Student: The target is a response regulator from Duganella.

Target sequence: MSCRVLIVDDNKDAADMLDLLLQSLGYTTAVAYHGRAALDQLDFFQPRVILLDMNMPILNGYDTASAIRARADSWKFHIIALSAYDDPISIAKMTEVGCNARLTKPASTESLLALFP

Starting minibinder: GAENMPPYTITFIMIYVYLVQMPLKPGERRDADRLARKIARFVLRNYDSDDIRAVRRKARRVADAVEDFIDDNPDIEDEFLEDLRDELIRELNR

A model of the two together, with the target as the first chain:
Amino acid sequence: MSCRVLIVDDNKDAADMLDLLLQSLGYTTAVAYHGRAALDQLDFFQPRVILLDMNMPILNGYDTASAIRARADSWKFHIIALSAYDDPISIAKMTEVGCNARLTKPASTESLLALFP
Amino acid sequence: GAENMPPYTITFIMIYVYLVQMPLKPGERRDADRLARKIARFVLRNYDSDDIRAVRRKARRVADAVEDFIDDNPDIEDEFLEDLRDELIRELNR
């Protein structure tokens, strides 16, 4: 199965490695190394799935998710939050900012793909 | 392209993705980050190379580094990581 996947992670190697993995599985992908770059890509890339690393230290993944959800076409995007945290406060915040699913690190590739719509 | 990567390269990527996510003690984290950088450099520089023999030789050296990491950090008892290491070795011996 193939869909458009936007990878958002400020760790360049992590983003590039996940990009290669998903390409090897037949997905069409794009990479954004910070939240602003991700927002700038939405109109022309039109991702179905956004993989959003919540552990970004410079640009907050929560702020990025909130900005995506502020769009009139927000319904188009399936946001999967990748987070080291699984406490109730963190989970509630990911839901509050509009993430459709979350994956607690460390996670297998299989677990990630199971969350794709 | 990425669609033509050897199976062991895909396995290296899986090891990388898991390794950078693991919650580890500071010393283990330093070792894991060093290994992760070695894996990433290998993959990103070689994933679409046509020189199959040279790439495989480099891959075996990186696999040795994976084994060394596991051996040097025995308190990490992670079955999934060890399964990936075993798959890596099988693929390199194929």

Tutor: All the structures and binding outcomes we discuss are computed predictions, not measurements.

Student: The first variant is Q21V+M22H. The binder's Q21, in helix 1, rests against target K105 and P106 and hydrogen-bonds to the backbone of A107, while its loop neighbour M22 grazes P106. True or false: these swaps would cost some binding.

Tutor: True, predicted binding drops sharply, and the starting design remains the parent. No reliable bound arrangement emerges, so there are no new contacts to read. Valine cannot make glutamine's side-chain hydrogen bond, but either swap could be responsible.

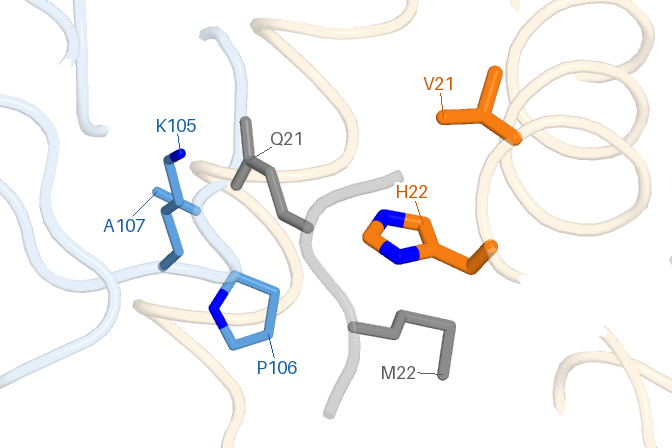
Q21V+M22H is laid onto the parent's pose near target K105, P106 and A107, with old side chains gray, new ones orange and target residues blue. Each close-up shows one of several predicted models, with close polar atoms joined by dashes; the discussion ignores those that don't recur across predictions.

Student: Is M14K+Q21D tolerated without loss of affinity? It changes Q21 again, along with M14, which sits in helix 1 against target L21.

Tutor: Yes, and predicted affinity improves greatly, making this the parent. D21 loses the backbone hydrogen bond but stays against target K105 and P106, forming a salt bridge with K105. K14 only brushes target L21 and T109. The new charge pair is a plausible reason, though the two swaps are not separated.

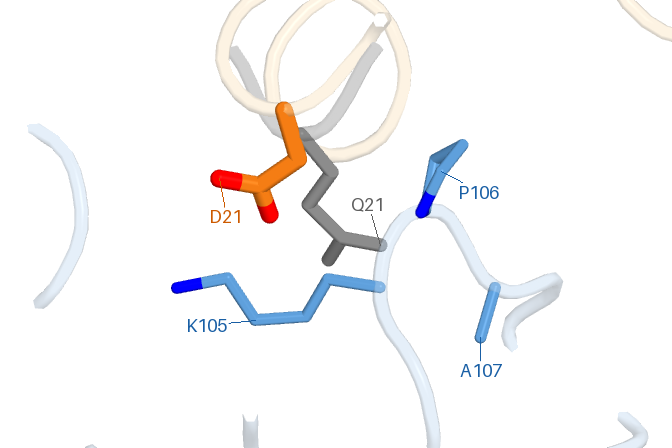
Q21D is shown with target K105, P106 and A107.

Student: Does A2V+F80E hurt or help? The binder's loop residue A2 touches target Q23, and F80, in helix 4, meets target S108.

Tutor: Neither: modelled binding is about the same, so the parent stays. V2 reaches target S24 as well as Q23. E80 still meets S108 but lies near the like charge of target E110. Elsewhere, binder Y18 gains target A107, while binder M5 loses target L20. Small gains and losses may cancel.

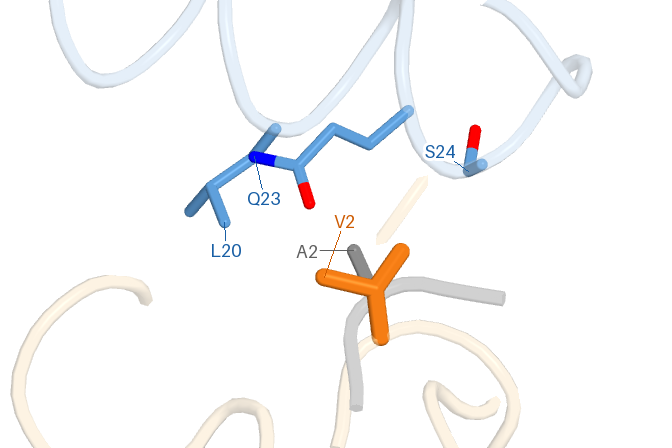
A2V is shown with target L20, Q23 and S24.

Student: I10, in the binder's helix 1, leans on target S24. True or false: I10L would give up some binding.

Tutor: True, binding is predicted to weaken, and the swap is dropped. L10 contacts target L21 instead of S24, and binder M5 comes off target L20. Leucine is the same size as isoleucine but branches farther from the backbone, so shape seems to matter here.

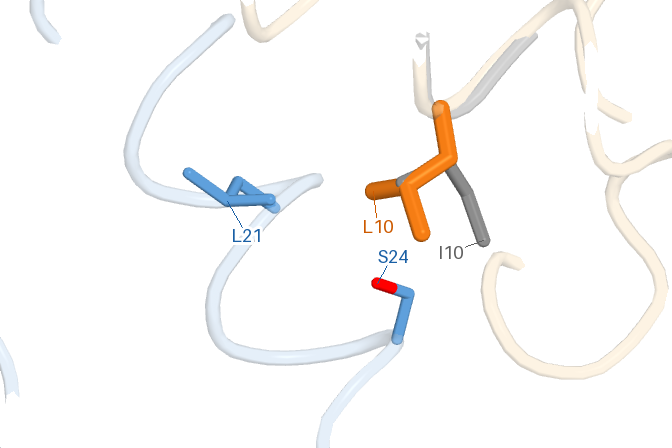
I10L is shown beside target L21 and S24.

Student: On the same helix, I13 nestles against target M17 and L21. Is I13V tolerated?

Tutor: No, computed affinity falls, so I13 stays. Valine touches the same two target residues, but it is one carbon smaller and probably fills the space against those hydrophobic side chains less completely.

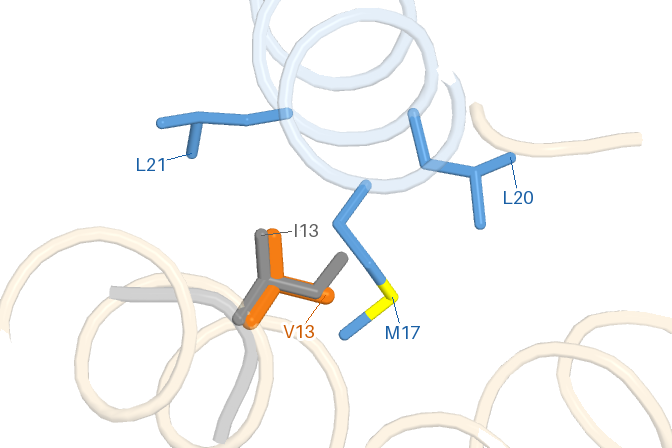
I13V is shown with target M17, L20 and L21.

Student: Say whether Y18Q+Y47R hurts or helps. The binder's Y18, in helix 1, lies against target P106, and its loop residue Y47 against target L20.

Tutor: It hurts predicted binding, and the parent keeps both tyrosines. Q18 hardly reaches P106, while R47 still contacts L20. Binder L44 gains target D16, but binder I10 and P23 lose target S24 and P106, respectively. Aromatic rings sit well on proline, so uncovering P106 may be the cost, although Y47R could contribute.

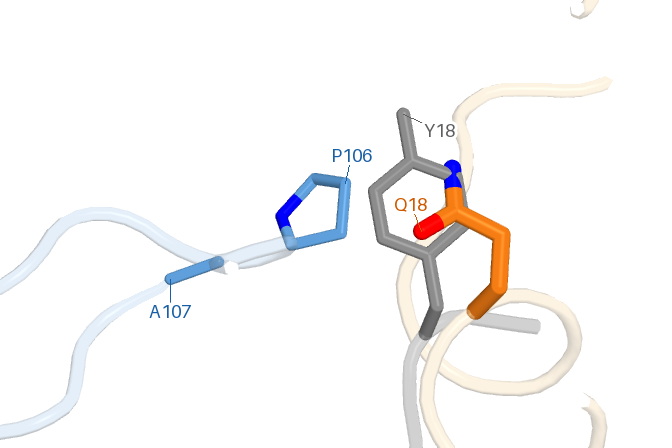
Y18Q is shown near target P106 and A107.

Student: The binder's loop residue E3 skims target S24, where I10 also rests. True or false: E3D+I10V would cost binding.

Tutor: False; binding is expected to hold about level, and the parent is unchanged. D3 still skims S24, and V10 lightly touches target L21 and S24. Close contact with S24 therefore looks dispensable. Valine shares isoleucine's branching next to the backbone, which might explain why it fares better than leucine, but E3D clouds the comparison.

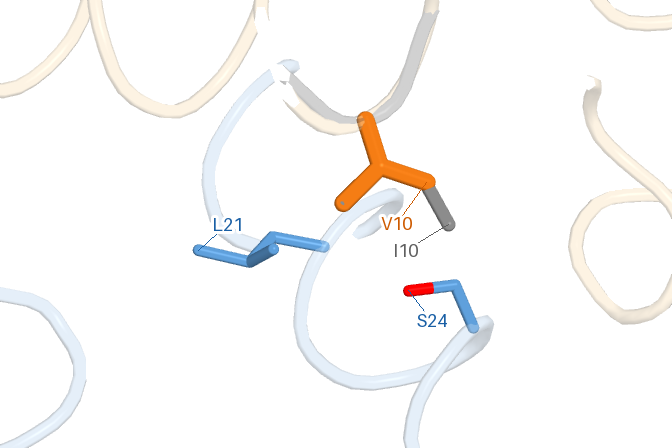
I10V is shown beside target L21 and S24.

Student: Can the binder take I13E+F80M without losing affinity? Its I13 sits against target M17 and L21, and its F80 against target S108.

Tutor: No, the predicted loss is large, and neither swap is kept. The binder finds no convincing placement. Putting a charge against hydrophobic side chains is the likelier cause, given that even valine does worse at position 13, but F80M cannot be cleared.

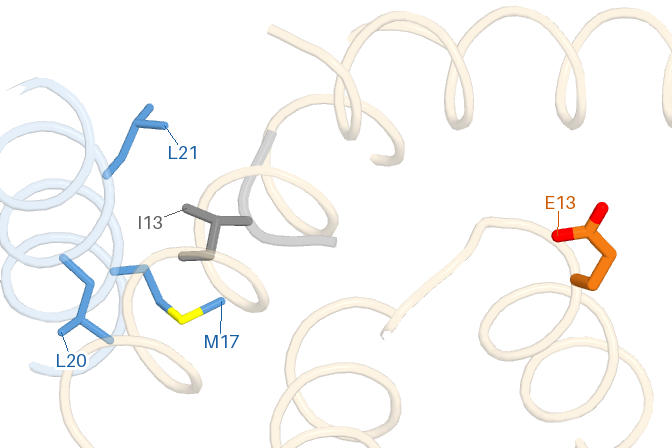
I13E is laid onto the parent's pose near target M17, L20 and L21.

Student: Does D21E+P23G hurt or help? Binder D21 pairs with target K105 and touches P106, which the binder's loop residue P23 also contacts.

Tutor: It hurts badly in the prediction, so the parent stands. The complex is too uncertain to assign contacts. Glutamate keeps the charge but may carry it too far out, and glycine may loosen a loop that proline stiffens. Either or both could matter.

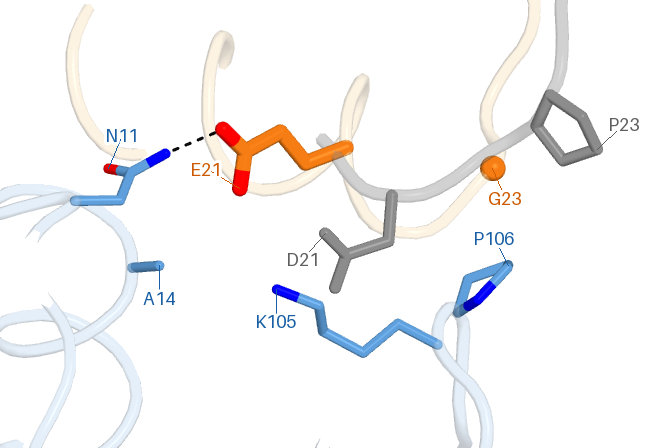
D21E+P23G is shown with target N11, A14, K105 and P106.

Student: Y16, in helix 1, covers target D13, A14 and M17 and hydrogen-bonds to the backbone of A14. Binder D21 has its salt bridge to K105. True or false: Y16H+D21A would lose some binding.

Tutor: True, modelled binding weakens, and the variant is set aside. H16 retains target D13 and M17 but loses A14 and the hydrogen bond. A21 still touches target K105 and P106, without the salt bridge. Both missing polar interactions are plausible causes.

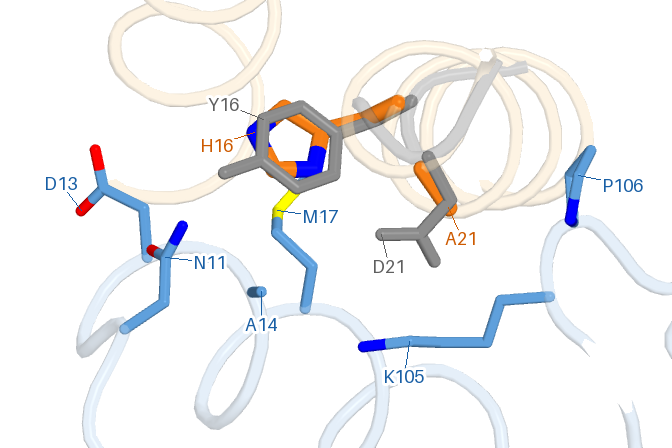
Y16H+D21A is shown with target residues including D13, A14, M17, K105 and P106.

Student: V17, also in the binder's helix 1, makes no consistent contact with the target. Is V17L tolerated?

Tutor: Yes, and predicted affinity even improves, so this becomes the parent. L17 reaches target A14 and L18. The longer side chain apparently spans a gap to a nonpolar patch, and leucine's greater preference for helices may also help.

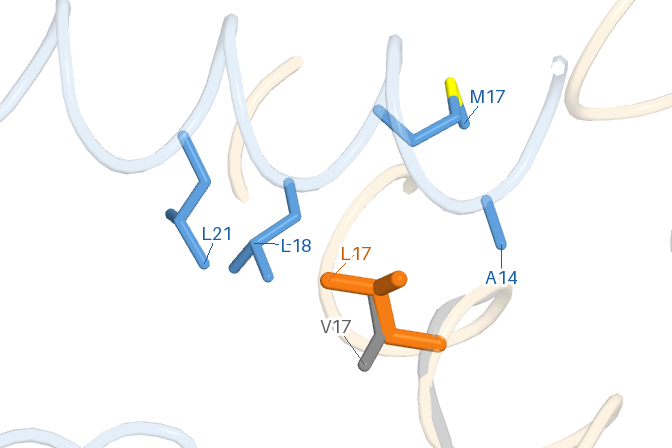
V17L is shown with target A14, M17, L18 and L21.

Student: With binder L17 now against target A14 and L18, say whether L17S hurts or helps.

Tutor: It hurts computed binding, so leucine stays. Serine has no lasting target contact, and binder P23 slips off target P106. Together with valine's result, this suggests that the position needs a hydrophobic side chain with enough reach.

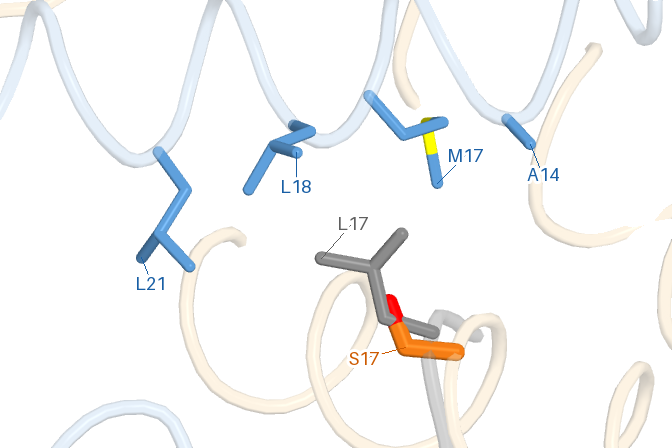
L17S is shown with target A14, M17, L18 and L21.

Student: True or false: Y16K+I39L would cost binding. Binder Y16 lies across target D13, A14 and M17, while I39, in helix 2, just grazes M17.

Tutor: True, predicted binding falls steeply, and the parent is retained. The binder shifts on the target, with K16 only brushing tyrosine's former partners and L39 still grazing M17. Binder I10 loses target S24, and binder A40 loses target D13. Lysine seems a poor substitute for the ring and its hydrogen bond, even near an aspartate, though I39L may share the blame.

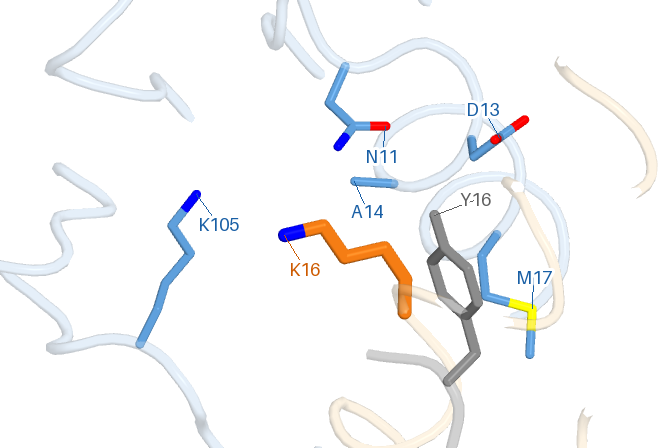
Y16K is shown with target N11, D13, A14, M17 and K105.

Student: The binder's loop residue M22 has only a glancing contact with target P106. Is M22V tolerated without loss of affinity?

Tutor: No, expected affinity is far lower, so M22 stays. No dependable pose emerges, and that faint contact doesn't explain why. Methionine might support the loop's shape. This also cautions against blaming the earlier Q21V+M22H result on Q21V alone.

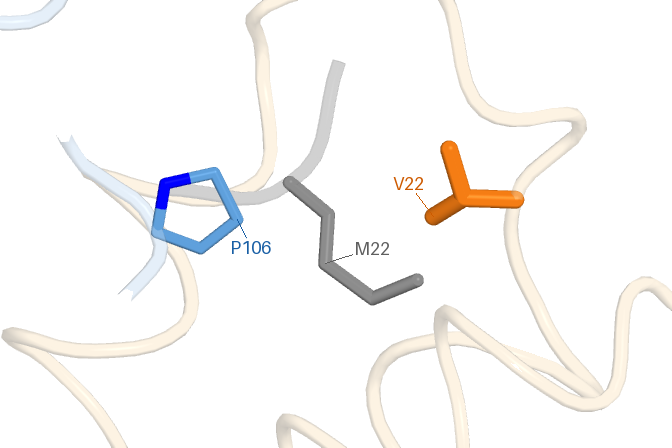
M22V is laid onto the parent's pose beside target P106.

Student: A40, in the binder's helix 2, touches target D13. Does A40R hurt or help?

Tutor: Neither, as predicted binding hardly moves, and the parent keeps alanine. R40 forms a salt bridge with D13 and reaches target M17. Binder K14 gains target T109 and a salt bridge to E110, and binder A2 gains target S24. However, binder Y16 loses target A14, hydrogen bond included, and binder L44 loses M17. Those losses may offset the new charge pairs.

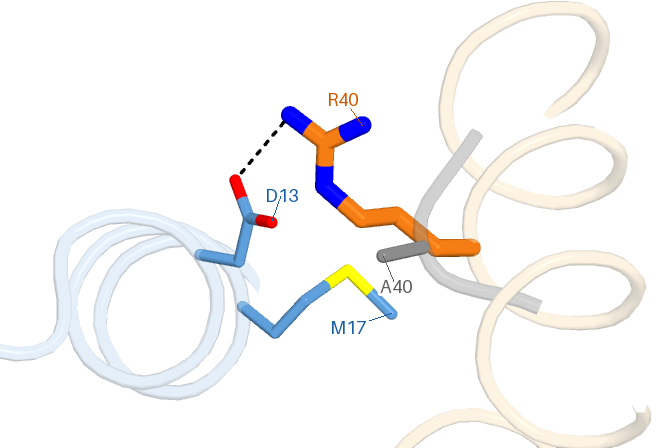
A40R is shown with target D13 and M17.

Student: V43, on the same helix, sits against target M17. True or false: V43Y would sacrifice some binding.

Tutor: True, and the modelled loss is large, so valine stays. Y43 touches target L20 as well as M17, but binder A2, M5 and A40 lose target Q23, L20 and D13, respectively. The bulky ring probably crowds the interface and displaces other contacts.

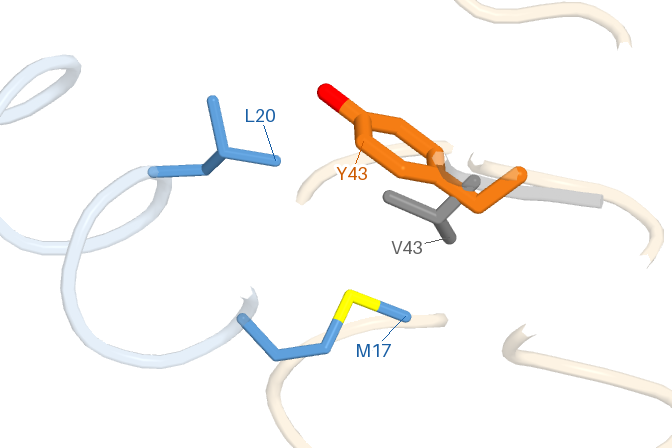
V43Y is shown beside target M17 and L20.

Student: Which design comes out best overall?

Tutor: The one carrying M14K+V17L+Q21D. It is predicted to bind far better than the start, with a confidently modelled interface.

Final sequence: GAENMPPYTITFIKIYLYLVDMPLKPGERRDADRLARKIARFVLRNYDSDDIRAVRRKARRVADAVEDFIDDNPDIEDEFLEDLRDELIRELNR

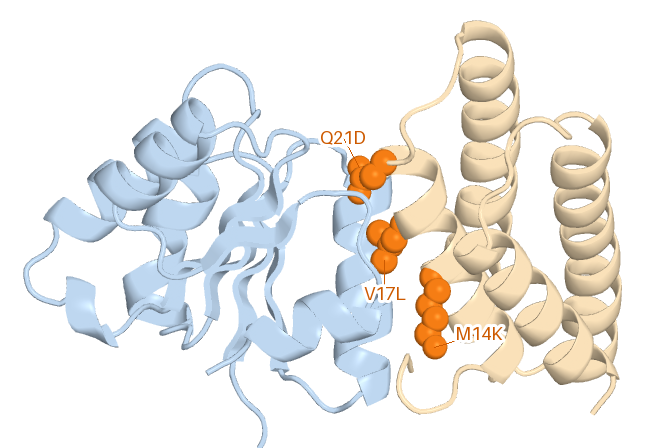
The final complex has the target in pale blue and the binder in pale orange, with orange spheres marking the side chains changed by M14K+V17L+Q21D.

Student: So what does this target want from a binder?

Tutor: The predictions favor well-fitted hydrophobic side chains against the target's helical surface at A14, M17, L18, L20 and L21. On the binder, that means isoleucine at 13, leucine at 17 and a compact valine at 43. Position 10 favors isoleucine over leucine and appears to accept valine. Tyrosine seems to suit position 16, offering both a broad ring and a hydrogen bond to the target's backbone.

At the target's K105 and P106 loop, they favor a short acidic side chain at binder position 21, with Y18 and P23 against the proline. Those preferences, like those for Y16 and K14, come from paired swaps and are less certain. The case for keeping binder M22 rests on a swap made alone, despite its slight contact.

The predictions argue against shrinking or charging position 13, a short side chain at 17, and a bulky ring at 43. An added salt bridge is not expected to guarantee a gain when existing contacts are lost along with it.